The target is a methyltransferase family protein from Methylacidiphilum kamchatkense.

Target sequence: MLRQKKGYRKKPPFCFLHYDGVHIPLPDQSIDLIFSVAALQHIPKPFVYNLFFEIKRLLKPSGFAIFQIFSFQSFVLQEMNQEKWFEEIKRQITGKKTHWHYFYAKEELEIVLRYGTGFSAVDIRDGGGSYWTCAHCH

Starting binder: SKKNSGKPLLVFIDEDEAQDVEPKFNAAGLEITAKYSKKEDILIYTEKDEDGKIDEYEPDLSQ

Folding the sequences together gives this model.
Amino acid sequence: MLRQKKGYRKKPPFCFLHYDGVHIPLPDQSIDLIFSVAALQHIPKPFVYNLFFEIKRLLKPSGFAIFQIFSFQSFVLQEMNQEKWFEEIKRQITGKKTHWHYFYAKEELEIVLRYGTGFSAVDIRDGGGSYWTCAHCH
Amino acid sequence: SKKNSGKPLLVFIDEDEAQDVEPKFNAAGLEITAKYSKKEDILIYTEKDEDGKIDEYEPDLSQ
């Protein structure tokens, strides 16, 4: 289950934030830090790409976004051998598994964040199974 | 010593899959550390400038 947590005071008026997968109902340039841990791997890539635009919209000019993205290389090299990989694919295409993890290549992330979304600074670090990314426009 | 900040922070987390993490970056002349502790359900965000001055946020995640 994906959950959003905010650093605002509990109760008023922002106890919970509904995200419809397209738009986050918060003002432009209103957030100092956006932090995401183990949250994006269940979201189809086009929605994650759109979320990057929303993150850029939400961040103050002096703000940072720090987020975890699951690494394709680490998943294939460390979590699966060839046999397991094909078994997982078969489960997905036969409808026997109800969720899937989405994995990213480093080059893909750099292209999407720097050139697609327009963050002026992107630092992507391999964290042993996922990429840790710091993005900003300072 | 810790500082609590009321500054706006947005967190996306899957509490079932999240593990202890402490990524660090050098960005915009700052040394940035973001630490999540699953056991304590605590996020600590730290900025250290070139002079060694530390600003630290510990948002309340109990919401």
């Amino acid at each position: 289950m994906l959950r959003q947590k905010k650093g605002y005071r509990k109760k008023p008026p922002f106890c919970f934030l509904h995200y419809d997968g397209v738009h986050i109902p918060l003002p432009d340039q209103s957030i100092d830090l956006i932090f995401s841990v183990a949250a994006l791997q269940h979201i189809p890539k086009p929605f994650v790409y759109n979320l990057f635009f929303e993150i850029k919209r939400l961040l103050k000019p002096s703000g940072f976004a720090i987020f975890q993205i699951f690494s394709f290389q680490s998943f294939v090299l460390q979590e699966m051998n060839q046999e397991k990989w094909f078994e997982e694919i078969k489960r997905q295409i036969t409808g026997k598994k109800t969720h899937w993890h989405y994995f990213y290549a480093k080059e893909e992330l750099e292209i999407v964040l720097r050139y697609g979304t327009g963050f002026s600074a992107v630092d992507i670090r391999d964290g042993g199974g996922s990429y840790w990314t710091c993005a900003h426009c300072h | 010593s810790k500082k609590n900040s009321g500054k706006p922070l947005l967190v996306f987390i899957d509490e079932d899959e999240a593990q202890d993490v402490e990524p660090k970056f050098n960005a915009a002349g700052l040394e940035i550390t973001a630490k999540y502790s699953k056991k304590e359900d605590i996020l600590i965000y730290t900025e250290k400038d070139e002079d060694g001055k530390i600003d630290e946020y510990e948002p309340d995640l109990s919401q």

All structures and effects described here are model predictions, and none has been checked by experiment.

Ala27→Val scores level with the starting binder, which remains the incumbent, or best design so far. Alanine touches target Phe64 and His136, whereas valine keeps only His136. The pose shifts, and binder Ala28 loses target Phe64 and His138, so the added bulk brings no extra packing.

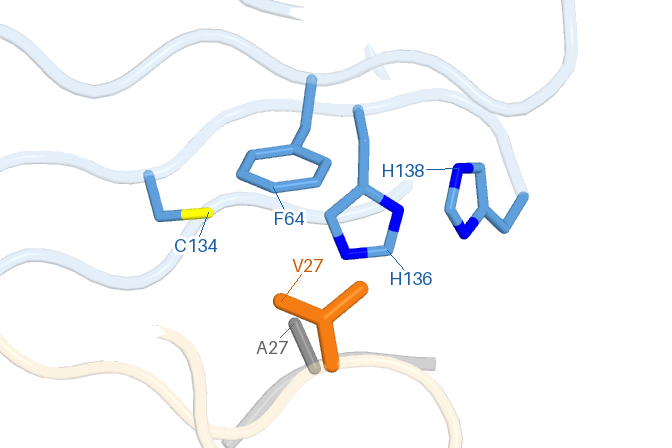
Ala27→Val beside target Phe64 and His136, with the old side chain gray, the new one orange and target residues blue. The close-ups each come from a single predicted structure, whose polar contacts are dashed; only those that persist from model to model count as bonds in the text.

Leu43→Tyr scores far below the incumbent. Leucine rests against target Phe35, a hydrophobic pairing, but the tyrosine mutant cannot be placed reliably on the target. Its polar hydroxyl may be hard to accommodate there.

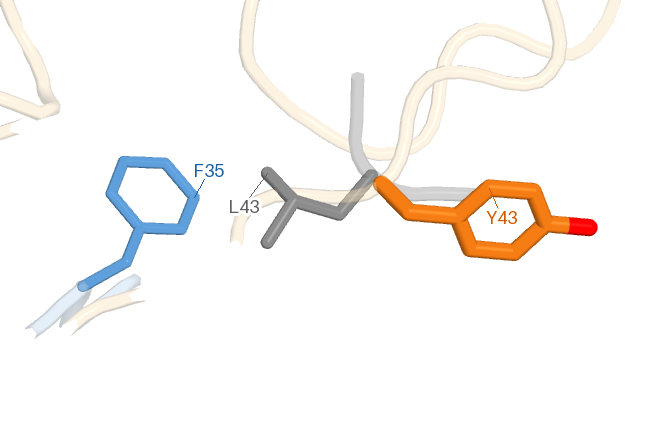
Leu43→Tyr near target Phe35, overlaid on the incumbent's pose.

Phe25→Pro is predicted to be severely damaging. The phenylalanine lies against target Ile66, Asp123, Arg125, Trp132, Thr133 and Cys134, and with proline no dependable binding mode emerges. Losing the broad ring probably matters, and proline also removes a backbone NH from a binder strand.

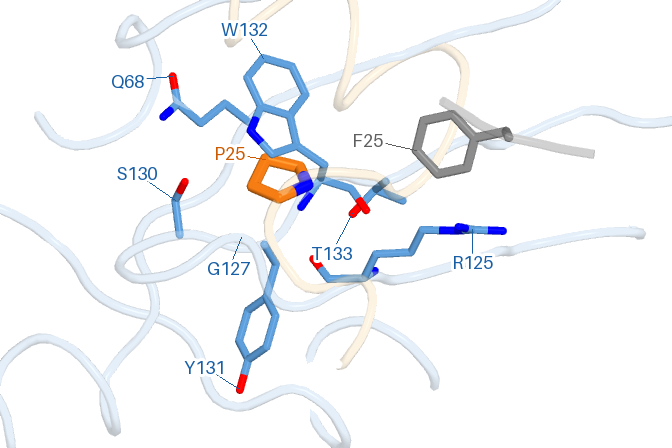
Phe25→Pro near target Arg125, Trp132 and Thr133, overlaid on the incumbent's pose.

With Val21→Leu, the design falls far below the incumbent. Valine, in a binder loop, contacts target Trp132, while the leucine mutant's position is uncertain. Both residues are hydrophobic, so the difficulty may lie in leucine's longer reach or different branching.

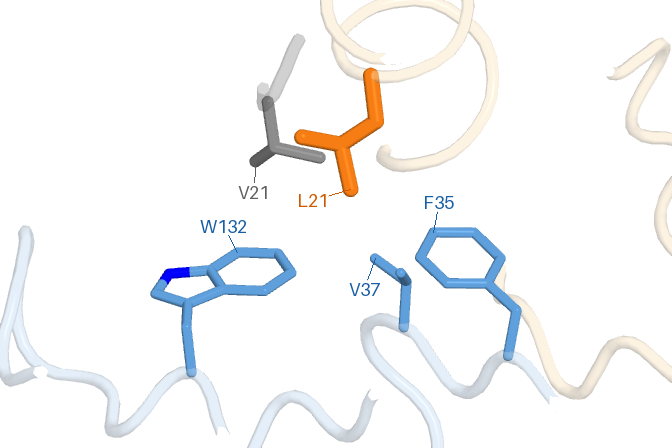
Val21→Leu beside target Phe35, Val37 and Trp132.

Leu43→Phe is predicted to be tolerated, without displacing the incumbent. The ring keeps leucine's contact with target Phe35 and adds Leu33, and in the shifted pose binder Val21 meets target Val37. Since an aromatic ring fits, tyrosine's problem is probably its hydroxyl.

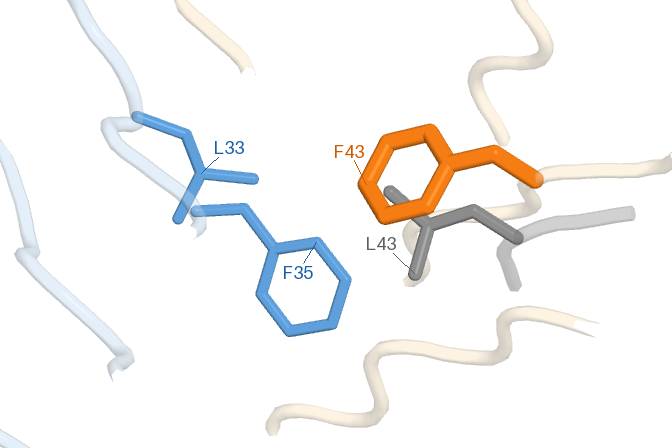
Leu43→Phe beside target Leu33 and Phe35.

A large predicted loss follows Leu43→Gly. No side chain remains to cover target Phe35, and the mutant has no trustworthy placement. Glycine may also loosen the binder strand. Together, the replacements here suggest a need for a substantial, fully nonpolar side chain.

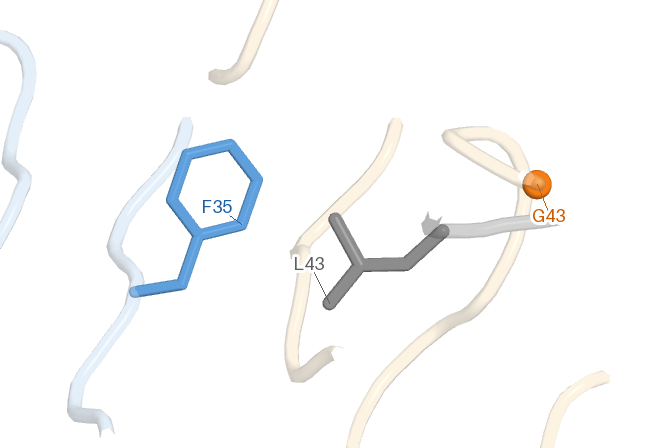
Leu43→Gly near target Phe35, overlaid on the incumbent's pose.

Glu15→Trp scores about the same as the incumbent and is not kept. Glutamate only grazes target Lys5, and tryptophan merely brushes Arg3 and Lys5, so this loop position seems peripheral. Elsewhere, binder Leu61 gains target Phe14, while binder Ala27 loses target His136.

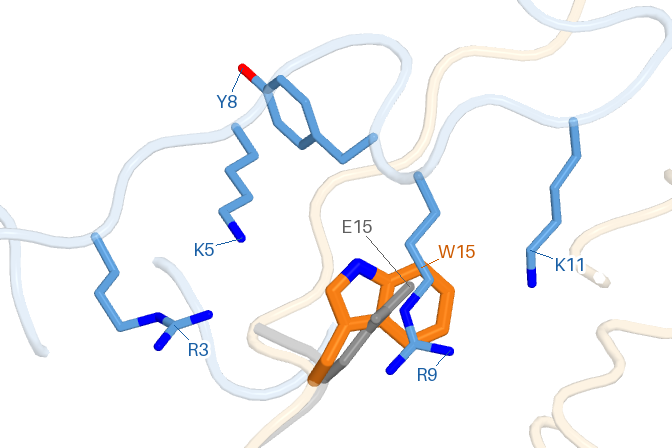
Glu15→Trp near target Arg3 and Lys5.

Phe12→Asn is predicted to be neutral, and the incumbent stays. Both residues form backbone hydrogen bonds with target Phe35 and Val37. Asparagine gives up the ring's contact with target Ile34, but reaches Leu17 and hydrogen-bonds to Ser36. The preserved strand pairing and new polar bonds may offset the lost hydrophobic surface.

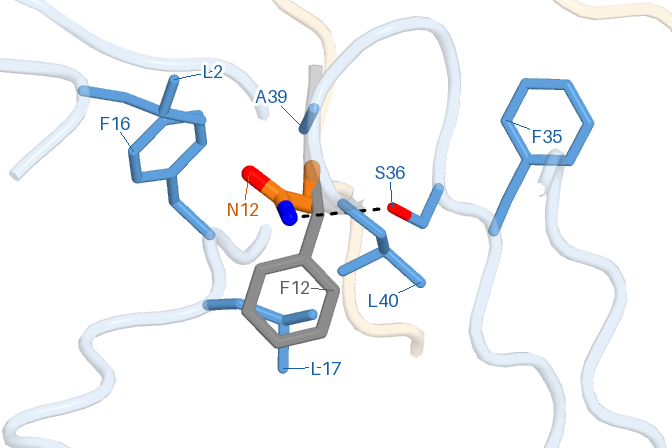
Phe12→Asn among target Leu17, Phe35 and Ser36.

Asp16→Gln lands far below the incumbent. Aspartate has no consistent target partner at this stage, yet the glutamine mutant cannot be docked with confidence. The contacts do not explain this, although the charge or the shape of the binder loop could matter.

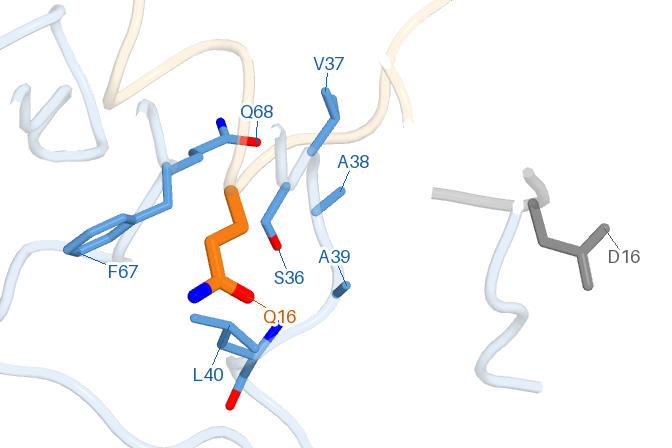
Asp16→Gln with target Val37, Ala38 and Ala39, overlaid on the incumbent's pose.

Gln63→Asn is predicted to be advantageous and becomes the incumbent. At the binder's C-terminus, glutamine skims target Lys10 and Lys11, whereas the shorter asparagine settles against Lys6. Binder Pro8 gains target Asp32 and binder Val21 gains target Val37, though binder Ala27 loses target His136. The benefit may come from these wider adjustments.

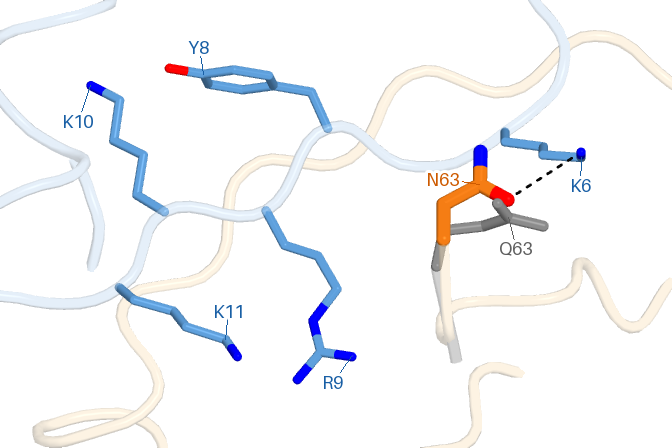
Gln63→Asn near target Lys6, Lys10 and Lys11.

For Asp14→Asn, the prediction is severe damage. Aspartate pairs through its backbone with target Val37, and the asparagine mutant has no credible docked arrangement. Asparagine is similar in size and could make the same backbone bond, which points tentatively to a role for the negative charge.

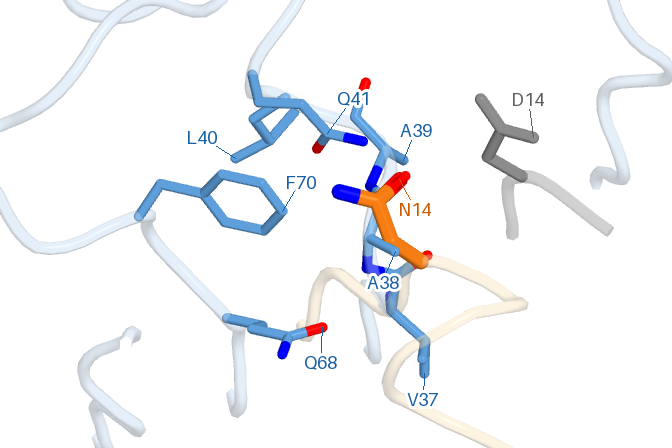
Asp14→Asn near target Val37, Ala38 and Gln41, overlaid on the incumbent's pose.

Pro8→Lys scores above the incumbent and is carried forward alongside Asn63. Lysine loses proline's packing against target Ile31 and Asp32, but keeps the backbone pairing with Asp32 and Leu33 and adds a hydrogen bond to Asp32 involving the backbone. Unlike proline, it has a backbone NH, which may suit this strand better. Binder Leu10, Phe12 and Tyr36 gain contacts with target Ile31, Ile24 and Phe35, respectively, while binder Glu17 loses packing against target His42.

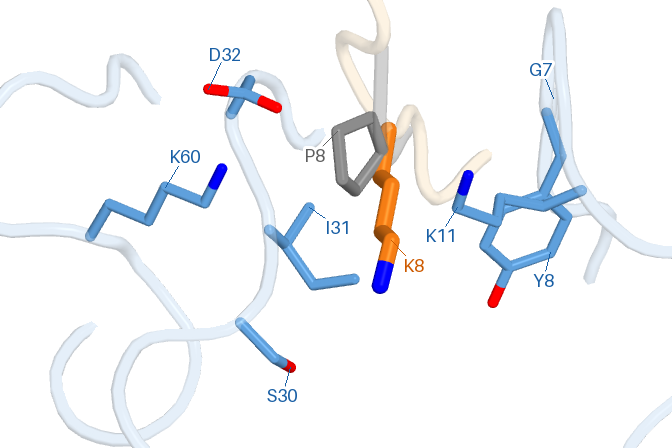
Pro8→Lys beside target Ile31 and Asp32.

Pro59→Phe scores above the incumbent and joins Lys8 and Asn63. Proline lies against target Phe14, but phenylalanine only brushes Leu33, so its own contacts do not account for the gain. The effect may be indirect: binder Phe12 and Asp14 gain hydrogen bonds to target Ser36 and His42, respectively, and binder Ala34 meets target Ile66, although some hydrophobic contacts disappear elsewhere.

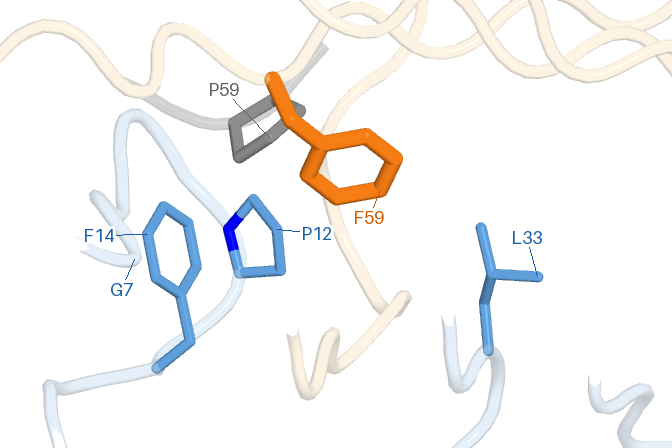
Pro59→Phe near target Phe14 and Leu33.

Val11→Leu makes little predicted difference and is set aside. Valine has only glancing contact with target Gln4 and Phe35, while leucine sits more firmly against Phe35. Binder Phe25 also regains target Ile66, but the newly acquired contacts of binder Phe12 and Ala34 vanish, perhaps cancelling the benefit.

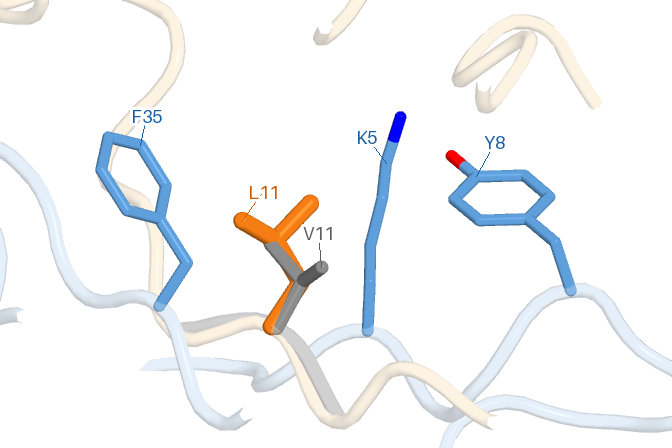
Val11→Leu beside target Lys5, Tyr8 and Phe35.

Phe25→Leu scores far below the incumbent. The ring spans target Asp123, Arg125, Trp132, Thr133 and Cys134, and the leucine mutant's placement is unreliable. Taken with the proline result, this suggests that the patch needs a large, flat surface and that hydrophobicity alone is insufficient.

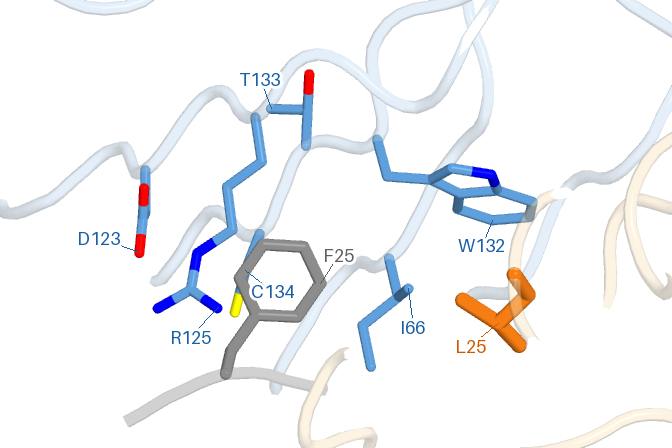
Phe25→Leu near target Arg125, Trp132 and Cys134, overlaid on the incumbent's pose.

Ala27→Ile is predicted to be tolerated, leaving the incumbent in place. Isoleucine keeps alanine's contact with target Phe64 and adds Ala121, Val122, Cys134, Ala135 and His136. Binder Asn26 gains a hydrogen bond to target Asp123, while binder Lys24 loses one to target Arg125. As with valine, extra bulk fits but brings no clear advantage.

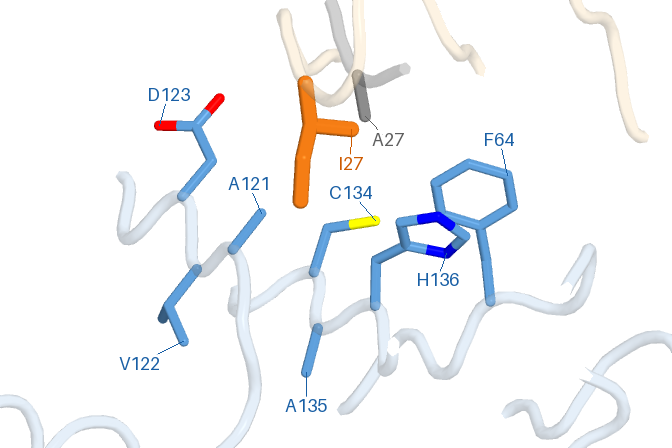
Ala27→Ile among target Phe64, Ala121, Cys134 and His136.

The best design overall carries Pro8→Lys + Pro59→Phe + Gln63→Asn. It scores far above the starting binder, and its interface is modelled with confidence.

Final binder: SKKNSGKKLLVFIDEDEAQDVEPKFNAAGLEITAKYSKKEDILIYTEKDEDGKIDEYEFDLSN

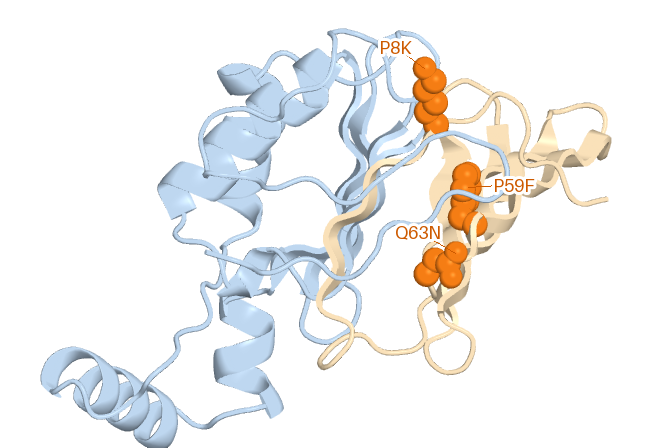
The final complex, with the target pale blue, the binder pale orange and the side chains that differ from the start as orange spheres.

For this target, the predictions favor a binder strand, residues 8 to 14, whose backbone pairs with target Asp32 through Val37. Lysine is preferred over proline at its start, and position 12 accepts phenylalanine or asparagine. At its end, they favor keeping the acidic residues: in the final model, binder Asp14 hydrogen-bonds to target His42, binder Asp16 forms a salt bridge with target Lys5, and binder Glu17, never varied, hydrogen-bonds to target Gln41, His42 and His101.

Among hydrophobic contacts, the predictions favor an aromatic ring at binder position 25 and a compact valine at 21, both against target Trp132, and leucine or phenylalanine at 43 against target Phe35. Phe59 and Asn63 are also favored, though neither has a firm target contact in the final model. Enlarging binder positions 11, 15 or 27 offers little. The replacements predicted to be worth avoiding are neutral amides at 14 or 16, leucine at 21, leucine or proline at 25, and tyrosine or glycine at 43.